Editing a nanobody against a UspA domain-containing protein

The starting design is a nanobody that lays its CDR3 loop along a strand of the target, a UspA domain-containing protein, and reaches the helices on either side.

Target: MTTLSHMLLLYDGTAESQAALSRCKQLSLALKAHVDVVSVVDPDSANANCAGMLSELAYAYLEELGRRTLSTAVDELIQHGVTAHGYLSVGCKADAIFRHAVSSPPDIVVIGHRLQRGLARWWRERPVHVDLADRLRGSTIVTVTLPDA

Starting nanobody: QVQLVESGGGSVQAGGSLRLSCAASGNTYSIAAMGWFRQAPGKEREGVAALTVYHGRPYYADSVKGRFTVSLDNAKNTVYLQMNSLKPEDTALYYCAAARIPSYGGFRRVSAYDYWGQGTQVTVSA

Predicted structure:
Amino acid sequence: MTTLSHMLLLYDGTAESQAALSRCKQLSLALKAHVDVVSVVDPDSANANCAGMLSELAYAYLEELGRRTLSTAVDELIQHGVTAHGYLSVGCKADAIFRHAVSSPPDIVVIGHRLQRGLARWWRERPVHVDLADRLRGSTIVTVTLPDA
Amino acid sequence: QVQLVESGGGSVQAGGSLRLSCAASGNTYSIAAMGWFRQAPGKEREGVAALTVYHGRPYYADSVKGRFTVSLDNAKNTVYLQMNSLKPEDTALYYCAAARIPSYGGFRRVSAYDYWGQGTQVTVSA
């Protein structure tokens, strides 16, 4: 039958991931695919947001906030007739997607990306789609790109 | 609105086995993980085992690895905990839990689960 029935979406509530969600919704309806939505809590970014808090309670709180953000995306997909489930992870986005993909290999991975200019781009983390290309051979990767602000 | 009902608890001598069951009903298609927790008197509730419903990946606490096995019967919406080589320190009230959105780093954290059963007692005598 069809071989494009499983999609994986990376979502973190940013504008680029919201654009990816919208495209993922269109694709999943067209392909009659189910969607796994993966959201990531980055411990380094979480520590900065919590002013250096490292307690177990602080991490649990930040995971709950990430879970709420992820629930919004999952609910939007379900409301439009898409079969969707959400999964939260801690750490690097590429590692989280790879860890999930080992247990449930997707046919299509959808990610959002915003072009950045200057030193901020150079000194920040690599774009997640570059990390995915290194690690997920054989998957179709769809990048939804927003222009630079 | 998911309801969880545990069964299979009881008393057994050390070295024995028990199998716990947890039947889920209601809006179960929204559930992506199910797990088992336990609470001994005077202690905090701790995660024992969990699995992702749609992918079937199990996770275990170190204290039970090799002795406990979690499994799922999709047709019955029922998760099981097979407990072998039971020790007196396994004595606790065992809870079933279910999550809409599981966390890979937190599958044993209480805060990761949305629905809870009432618990079934397991008592292991020396």

Numbering is sequential along each chain rather than by an antibody scheme. The binder's Pro102 and Tyr104 pair their backbones with target Leu88, while CDR1 and CDR2 lie over target His85 and Tyr87. Every structure and every effect on binding here is a computed judgement, with nothing measured. Each round edits the nanobody that is best so far, called the incumbent.

With proline in place of Ala32, phenylalanine in place of Tyr104 and alanine in place of Ser111, would the binder hold on more firmly? No, it is predicted to hold far less firmly. Phenylalanine lacks the hydroxyl that bonded to target His100, and proline may distort CDR1 beside target His85 and Tyr87. No reliable pose emerges to separate these possibilities.

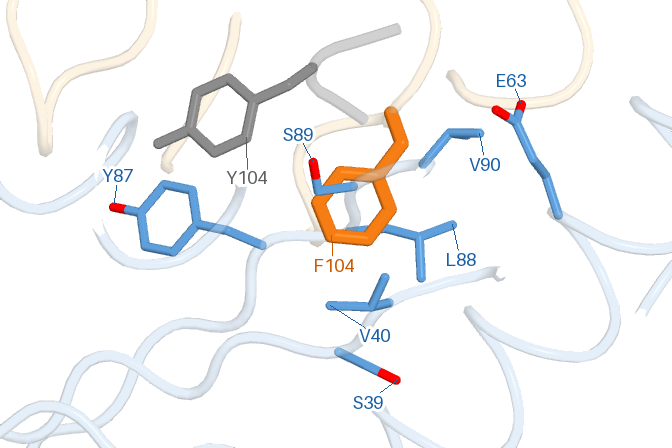
Phenylalanine in place of Tyr104, overlaid on the earlier pose near target Tyr87 and Leu88, with the old side chain gray, the new orange and target residues blue. In every panel, a dashed line is a polar contact in that particular model; the text follows the consensus of the predictions, so the two can differ.

Would serine in place of Arg57, glutamine in place of Arg100, leucine in place of Ile101 and aspartate in place of Arg109 be a step backward? Yes, predicted binding worsens greatly. Arg100 and Arg109 formed salt bridges with target Asp75 and Glu63, respectively. Removing one charge and reversing the other may suit those acids poorly, though the new placement is uncertain.

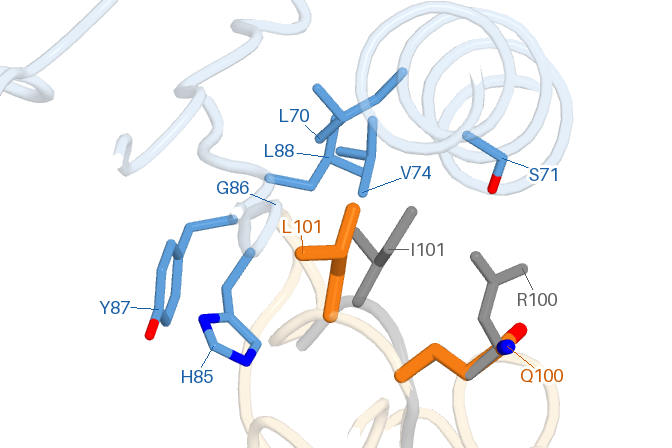
Leucine in place of Ile101 and glutamine in place of Arg100, overlaid on the earlier pose near target Leu70 and Ser71.

Would swapping the incumbent for a variant with phenylalanine in place of Tyr54, serine in place of His55 and tyrosine in place of Arg100 improve matters? No, a large setback is predicted. The old residues bonded to target His85, to target Asp36, Tyr87 and Ser104, and to target Asp75, respectively. Disturbing this polar network may explain why no dependable pose remains.

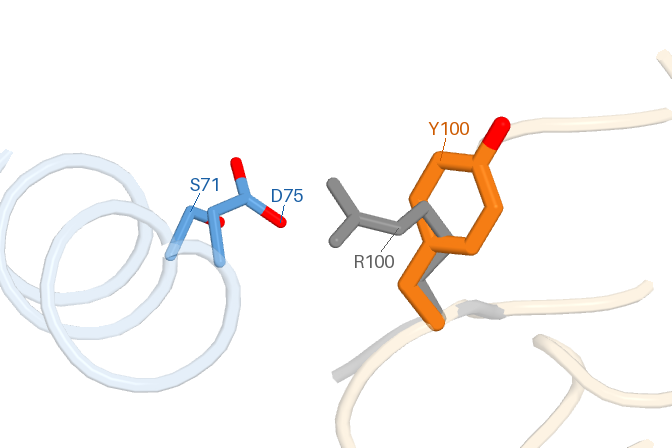
Tyrosine in place of Arg100, overlaid on the earlier pose near target Ser71 and Asp75.

How do glutamate in place of Ala32, histidine in place of Arg100 and arginine in place of Ser103 look for binding? Poor; modelled binding deteriorates sharply. Small side chains against target His85, Tyr87 and Leu88 become long and charged, and the partner of target Asp75 becomes mostly neutral. Crowding is plausible, but there is no trustworthy structure to check.

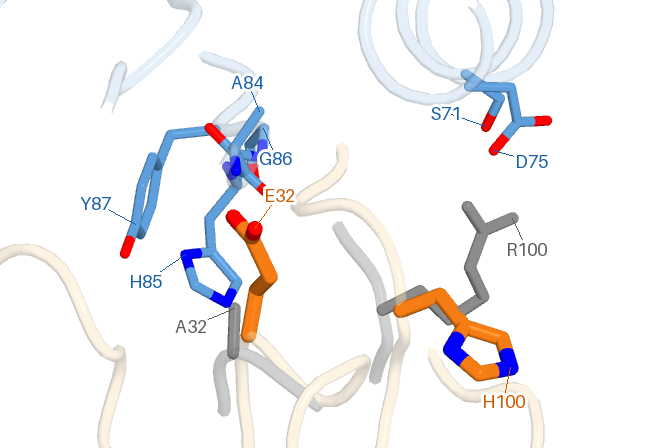
Glutamate in place of Ala32 and histidine in place of Arg100, overlaid on the earlier pose near target Asp75 and His85.

Is complex formation favoured or disfavoured by asparagine in place of Arg57, valine in place of Ile101, proline in place of Tyr104 and glutamine in place of Arg108? Strongly disfavoured, the prediction says. Proline has neither an aromatic ring to rest on target Tyr87 nor a backbone NH, so it may upset the pairing with target Leu88. With the pose unresolved, no single edit can be blamed.

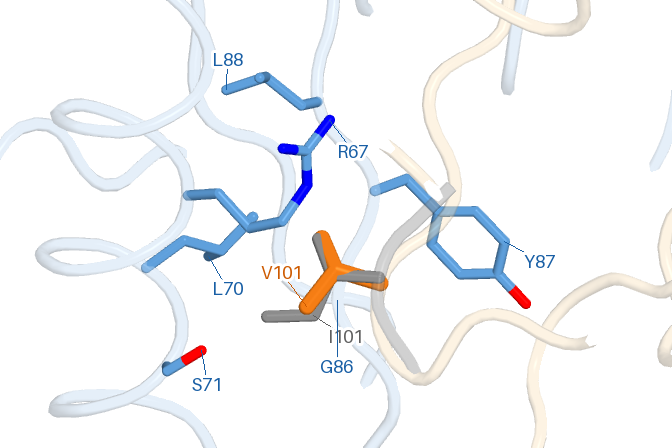
Valine in place of Ile101, overlaid on the earlier pose near target Arg67 and Leu70.

With glycine in place of Tyr54, glycine in place of Tyr104 and histidine in place of Ser111, would the grip be firmer? No, it is expected to be far weaker. The rings that covered target His85, Tyr87 and His100 disappear, and the binder finds no clear seat. Lost surface and floppier loops could both contribute.

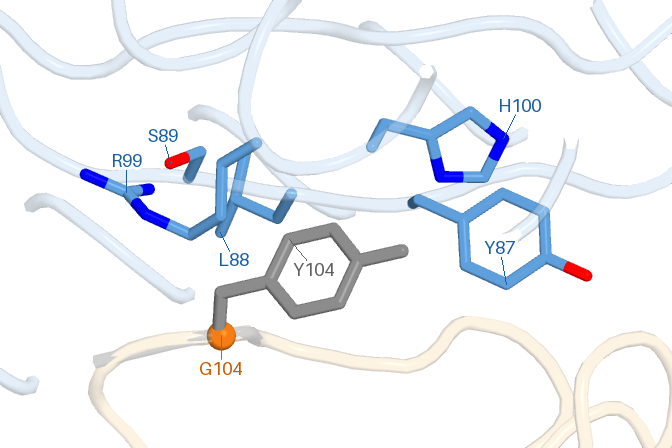
Glycine in place of Tyr104, overlaid on the earlier pose near target Tyr87 and His100.

Would isoleucine in place of Ser103 be a step backward? Yes, computed binding worsens greatly. Serine rested on target Leu88 and gave target Glu63 a hydrogen bond that isoleucine's side chain cannot make. That loss may matter in this particular sequence, but without a reliable pose the cause stays open.

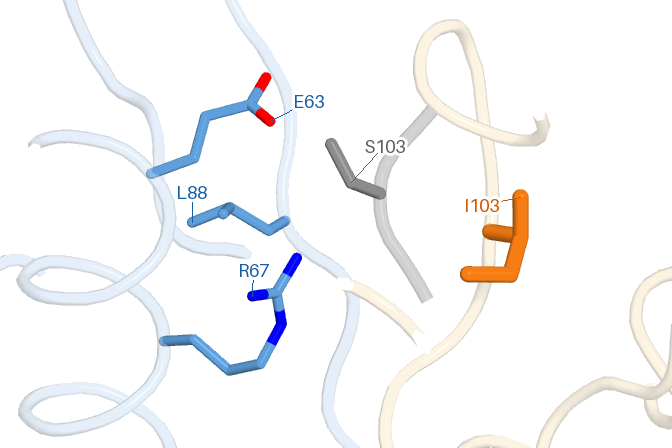
Isoleucine in place of Ser103, overlaid on the earlier pose near target Glu63, Arg67 and Leu88.

Would a variant with arginine in place of Tyr29, threonine in place of Ala32 and glycine in place of Ala112 improve on the incumbent? Yes, an improvement is predicted, and all three edits carry forward. The contacts do not explain it. Threonine lies against target His85 and Tyr87 as alanine did, and position 112 still just brushes target Arg67. Position 29 loses its backbone hydrogen bond to target His85, and binder His55 stops pressing on target Tyr87.

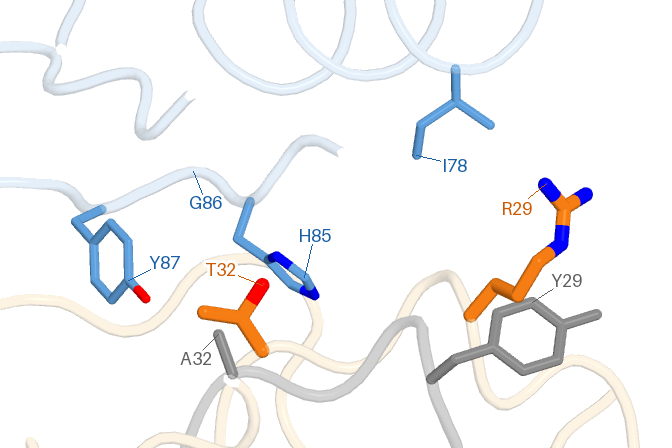
Threonine in place of Ala32 and arginine in place of Tyr29, with target Ile78, His85 and Tyr87.

How do glutamine in place of Arg100, glutamate in place of Pro102, phenylalanine in place of Ser103 and lysine in place of Arg109 look? Poor; predicted binding falls steeply. Arg100 only grazes the target in this incumbent, whereas Pro102 sits on target Tyr87 and pairs with target Leu88. A charge there, with new bulk next door, might disturb the pairing, though no pose is convincing.

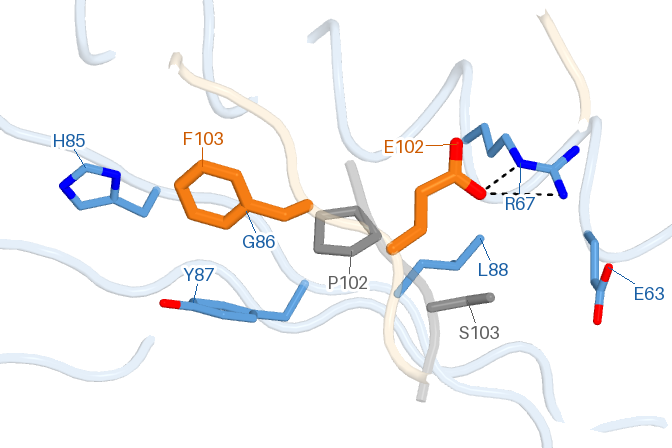
Glutamate in place of Pro102 and phenylalanine in place of Ser103, with target Glu63, Tyr87 and Leu88.

Is the complex favoured or disfavoured by valine in place of Ile101, tyrosine in place of Ser103 and serine in place of Tyr104? Heavily disfavoured, as modelled. Valine offers less surface to target Leu70, and serine cannot span target Tyr87, Ser89 and His100 as the ring did. A tyrosine one position earlier apparently does not compensate, and the arrangement is left uncertain.

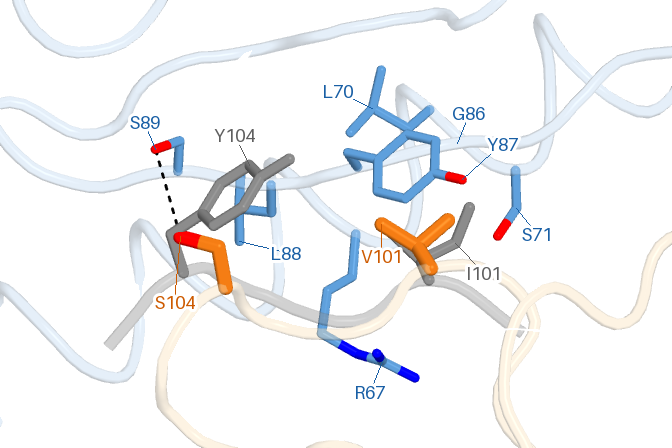
Valine in place of Ile101 and serine in place of Tyr104, with target Leu70, Tyr87 and Ser89.

With glutamate in place of Thr52, phenylalanine in place of Tyr104 and aspartate in place of Gly112, would the binder hold more firmly? No, far less firmly, by prediction. Phenylalanine keeps contact with target Ser89 but loses target Tyr87, Leu88 and His100. Glutamate only skims target Tyr87, where threonine sat snugly, and aspartate hardly reaches target Arg67. The hydroxyl may anchor the ring, although this round does not isolate it.

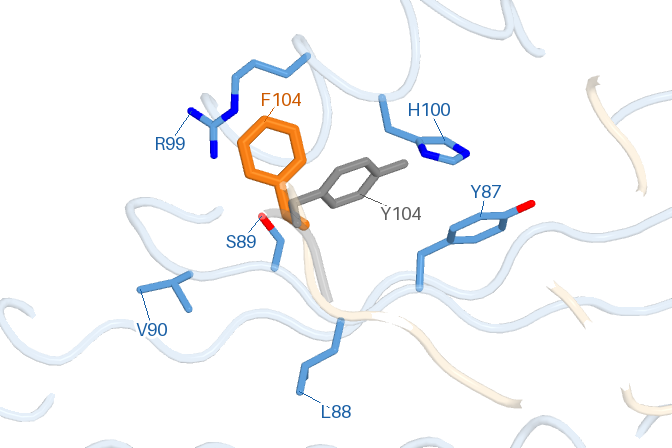
Phenylalanine in place of Tyr104, with target Tyr87, Ser89 and His100.

Would arginine in place of Ser30 be a step backward? Yes, predicted binding becomes much worse. Serine had no lasting contact with the target, and the variant cannot be placed reliably, so the contacts offer no explanation.

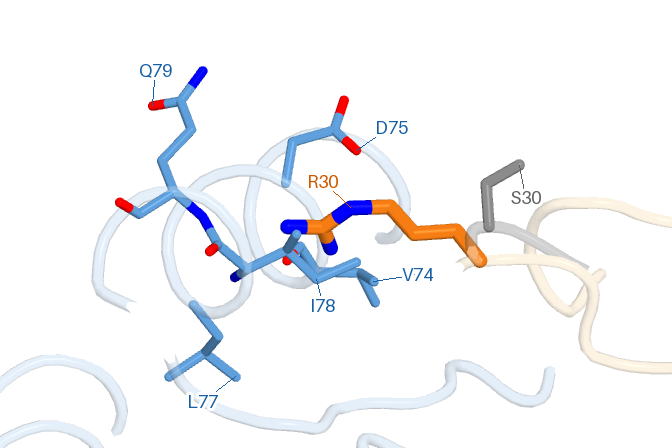
Arginine in place of Ser30, overlaid on the earlier pose near target Asp75 and Ile78.

Would a variant with lysine in place of Tyr104 improve on the incumbent? No, it is a predicted setback. The ring's packing and hydrogen bonds give way to a positive charge near target Arg99, which probably repels it. Binder Pro102 also loses its hold on target Tyr87 and Leu88, suggesting that the tyrosine steadies its neighbours.

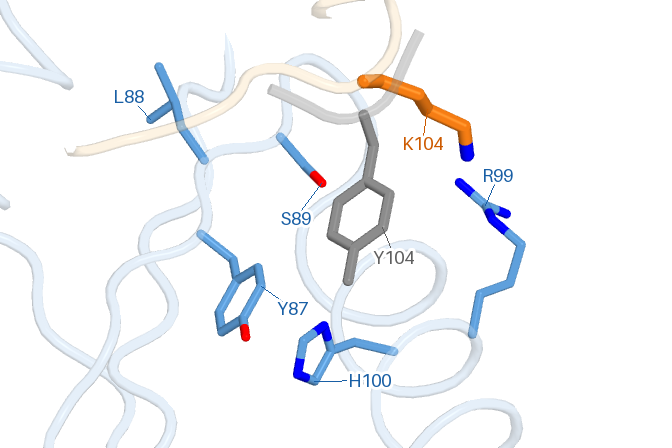
Lysine in place of Tyr104, with target Tyr87, Arg99 and His100.

How does leucine in place of Thr52 look? Unremarkable, with computed binding about unchanged, so the incumbent stays. Either side chain leans on target Tyr87. Binder His55 and Ile101 gain contact with that ring while His55 loses packing against target Asp36, perhaps an even trade.

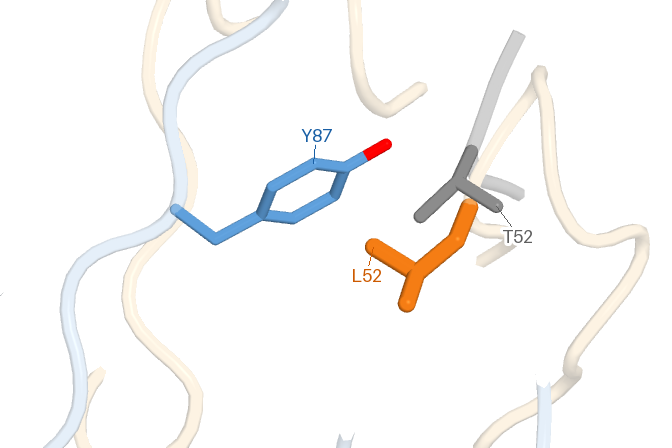
Leucine in place of Thr52, with target Tyr87.

Is the complex favoured or disfavoured by arginine in place of Ser30, threonine in place of Val53, asparagine in place of Arg57 and isoleucine in place of Ser103? Favoured in the prediction, and this variant becomes the incumbent. Arg30 forms a salt bridge with target Asp75, Thr53 grazes target His85, and position 57 trades packing on target Ser103 for a hydrogen bond to target Ser104. Binder Ile103 lies against target Glu63 and Leu88 without serine's hydrogen bond. The edits at 30 and 103 each fared badly alone, so their value seems to depend on the surrounding sequence.

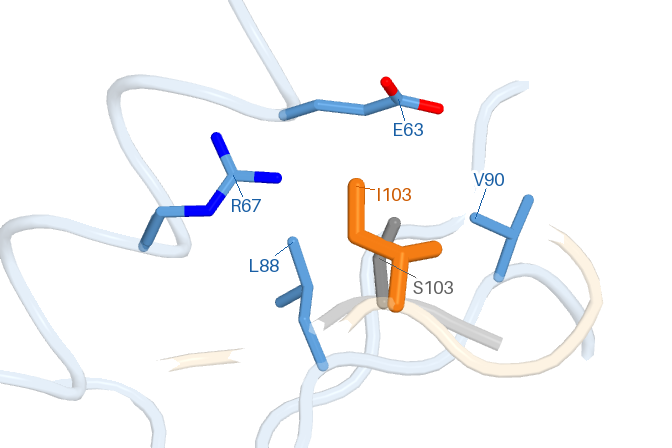
Isoleucine in place of Ser103, with target Glu63, Arg67 and Leu88.

With lysine in place of Arg100, would the grip be firmer? No, it is modelled as about as firm as before, and arginine stays. Arginine only brushes target Ser71 and Gly86, and lysine just the latter, so there is probably little for this charge-preserving edit to alter.

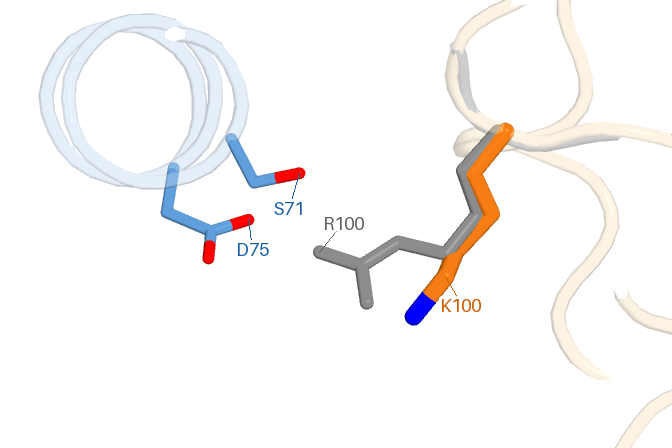
Lysine in place of Arg100, with target Ser71 and Asp75.

Would phenylalanine in place of Pro102 be a step backward? No, it is a predicted step forward, and the edit is kept. Phenylalanine preserves the contact with target Tyr87 and the pairing with target Leu88, and adds a backbone hydrogen bond to target Gly86. The backbone NH that proline lacked likely allows this. Elsewhere, binder Thr32 bonds to the backbone of target Gly86 and binder Asp114 forms a salt bridge with target Arg67, while Ile103 leaves target Glu63.

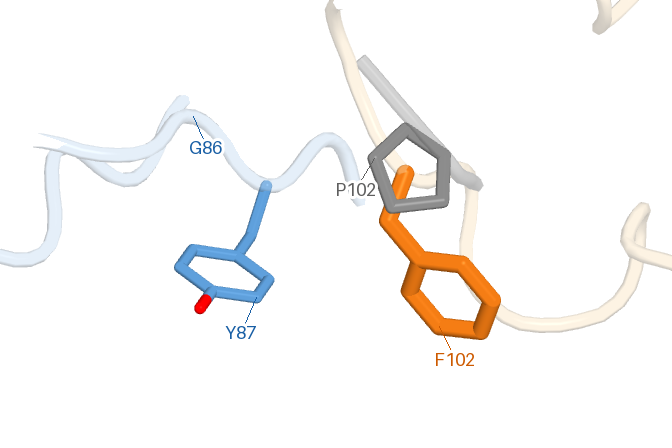
Phenylalanine in place of Pro102, with target Gly86 and Tyr87.

Would a variant with serine in place of Thr53, phenylalanine in place of Ile101 and glutamine in place of Arg109 improve on the incumbent? No, the predicted change is lateral, and it is not kept. The larger ring adds packing against target Ser71 and Val74, but glutamine gives up the salt bridge to target Glu63, and serine loses a faint touch on target His85. Gains and losses may cancel.

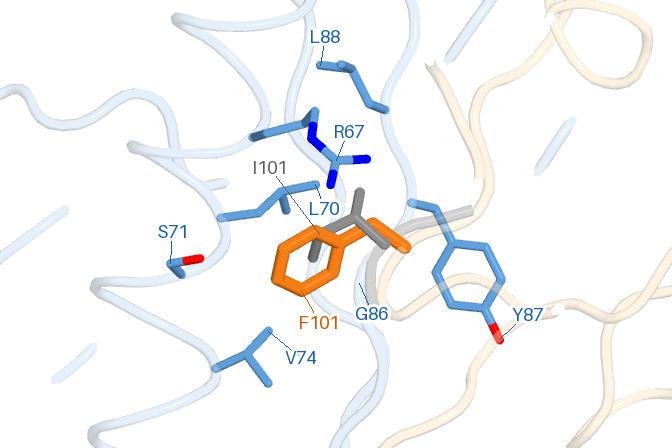
Phenylalanine in place of Ile101, with target Leu70, Ser71 and Val74.

The best design overall comes from round 17 and is predicted to bind far better than the start. It carries the new residues Arg29, Arg30, Thr32, Thr53, Asn57, Phe102, Ile103 and Gly112.

Final nanobody: QVQLVESGGGSVQAGGSLRLSCAASGNTRRITAMGWFRQAPGKEREGVAALTTYHGNPYYADSVKGRFTVSLDNAKNTVYLQMNSLKPEDTALYYCAAARIFIYGGFRRVSGYDYWGQGTQVTVSA

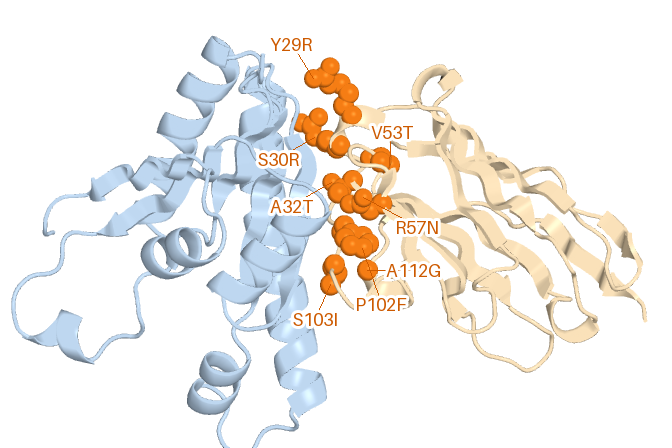
The whole final complex, with the target pale blue, the binder pale orange and side chains that differ from the start as orange spheres.

Against this target, the predictions favour a CDR3 that pairs its backbone with target Gly86 and Leu88. Binder position 102 does best with phenylalanine, which supplies a backbone NH and covers target Tyr87, and position 104 with tyrosine, which both rests on and bonds to target His100. Hydrophobic side chains at 101 and 103 fill in against target Arg67, Leu70 and Leu88. Around this core, binder Arg30, Arg109 and Asp114 meet opposite charges on target Asp75, Glu63 and Arg67, although Arg30 and Ile103 are favoured only within a combined set of edits. Binder Thr32, Thr52 and Tyr54 cover target His85 and Tyr87, while polar His55 and Asn57 bond to target Asp36 and Ser104.

The predictions tolerate leucine at binder position 52 and lysine at 100. They disfavour every variant that replaces Tyr104, including one that puts a positive charge beside target Arg99, as well as combinations that strip Tyr54 or bring acidic side chains against target Tyr87.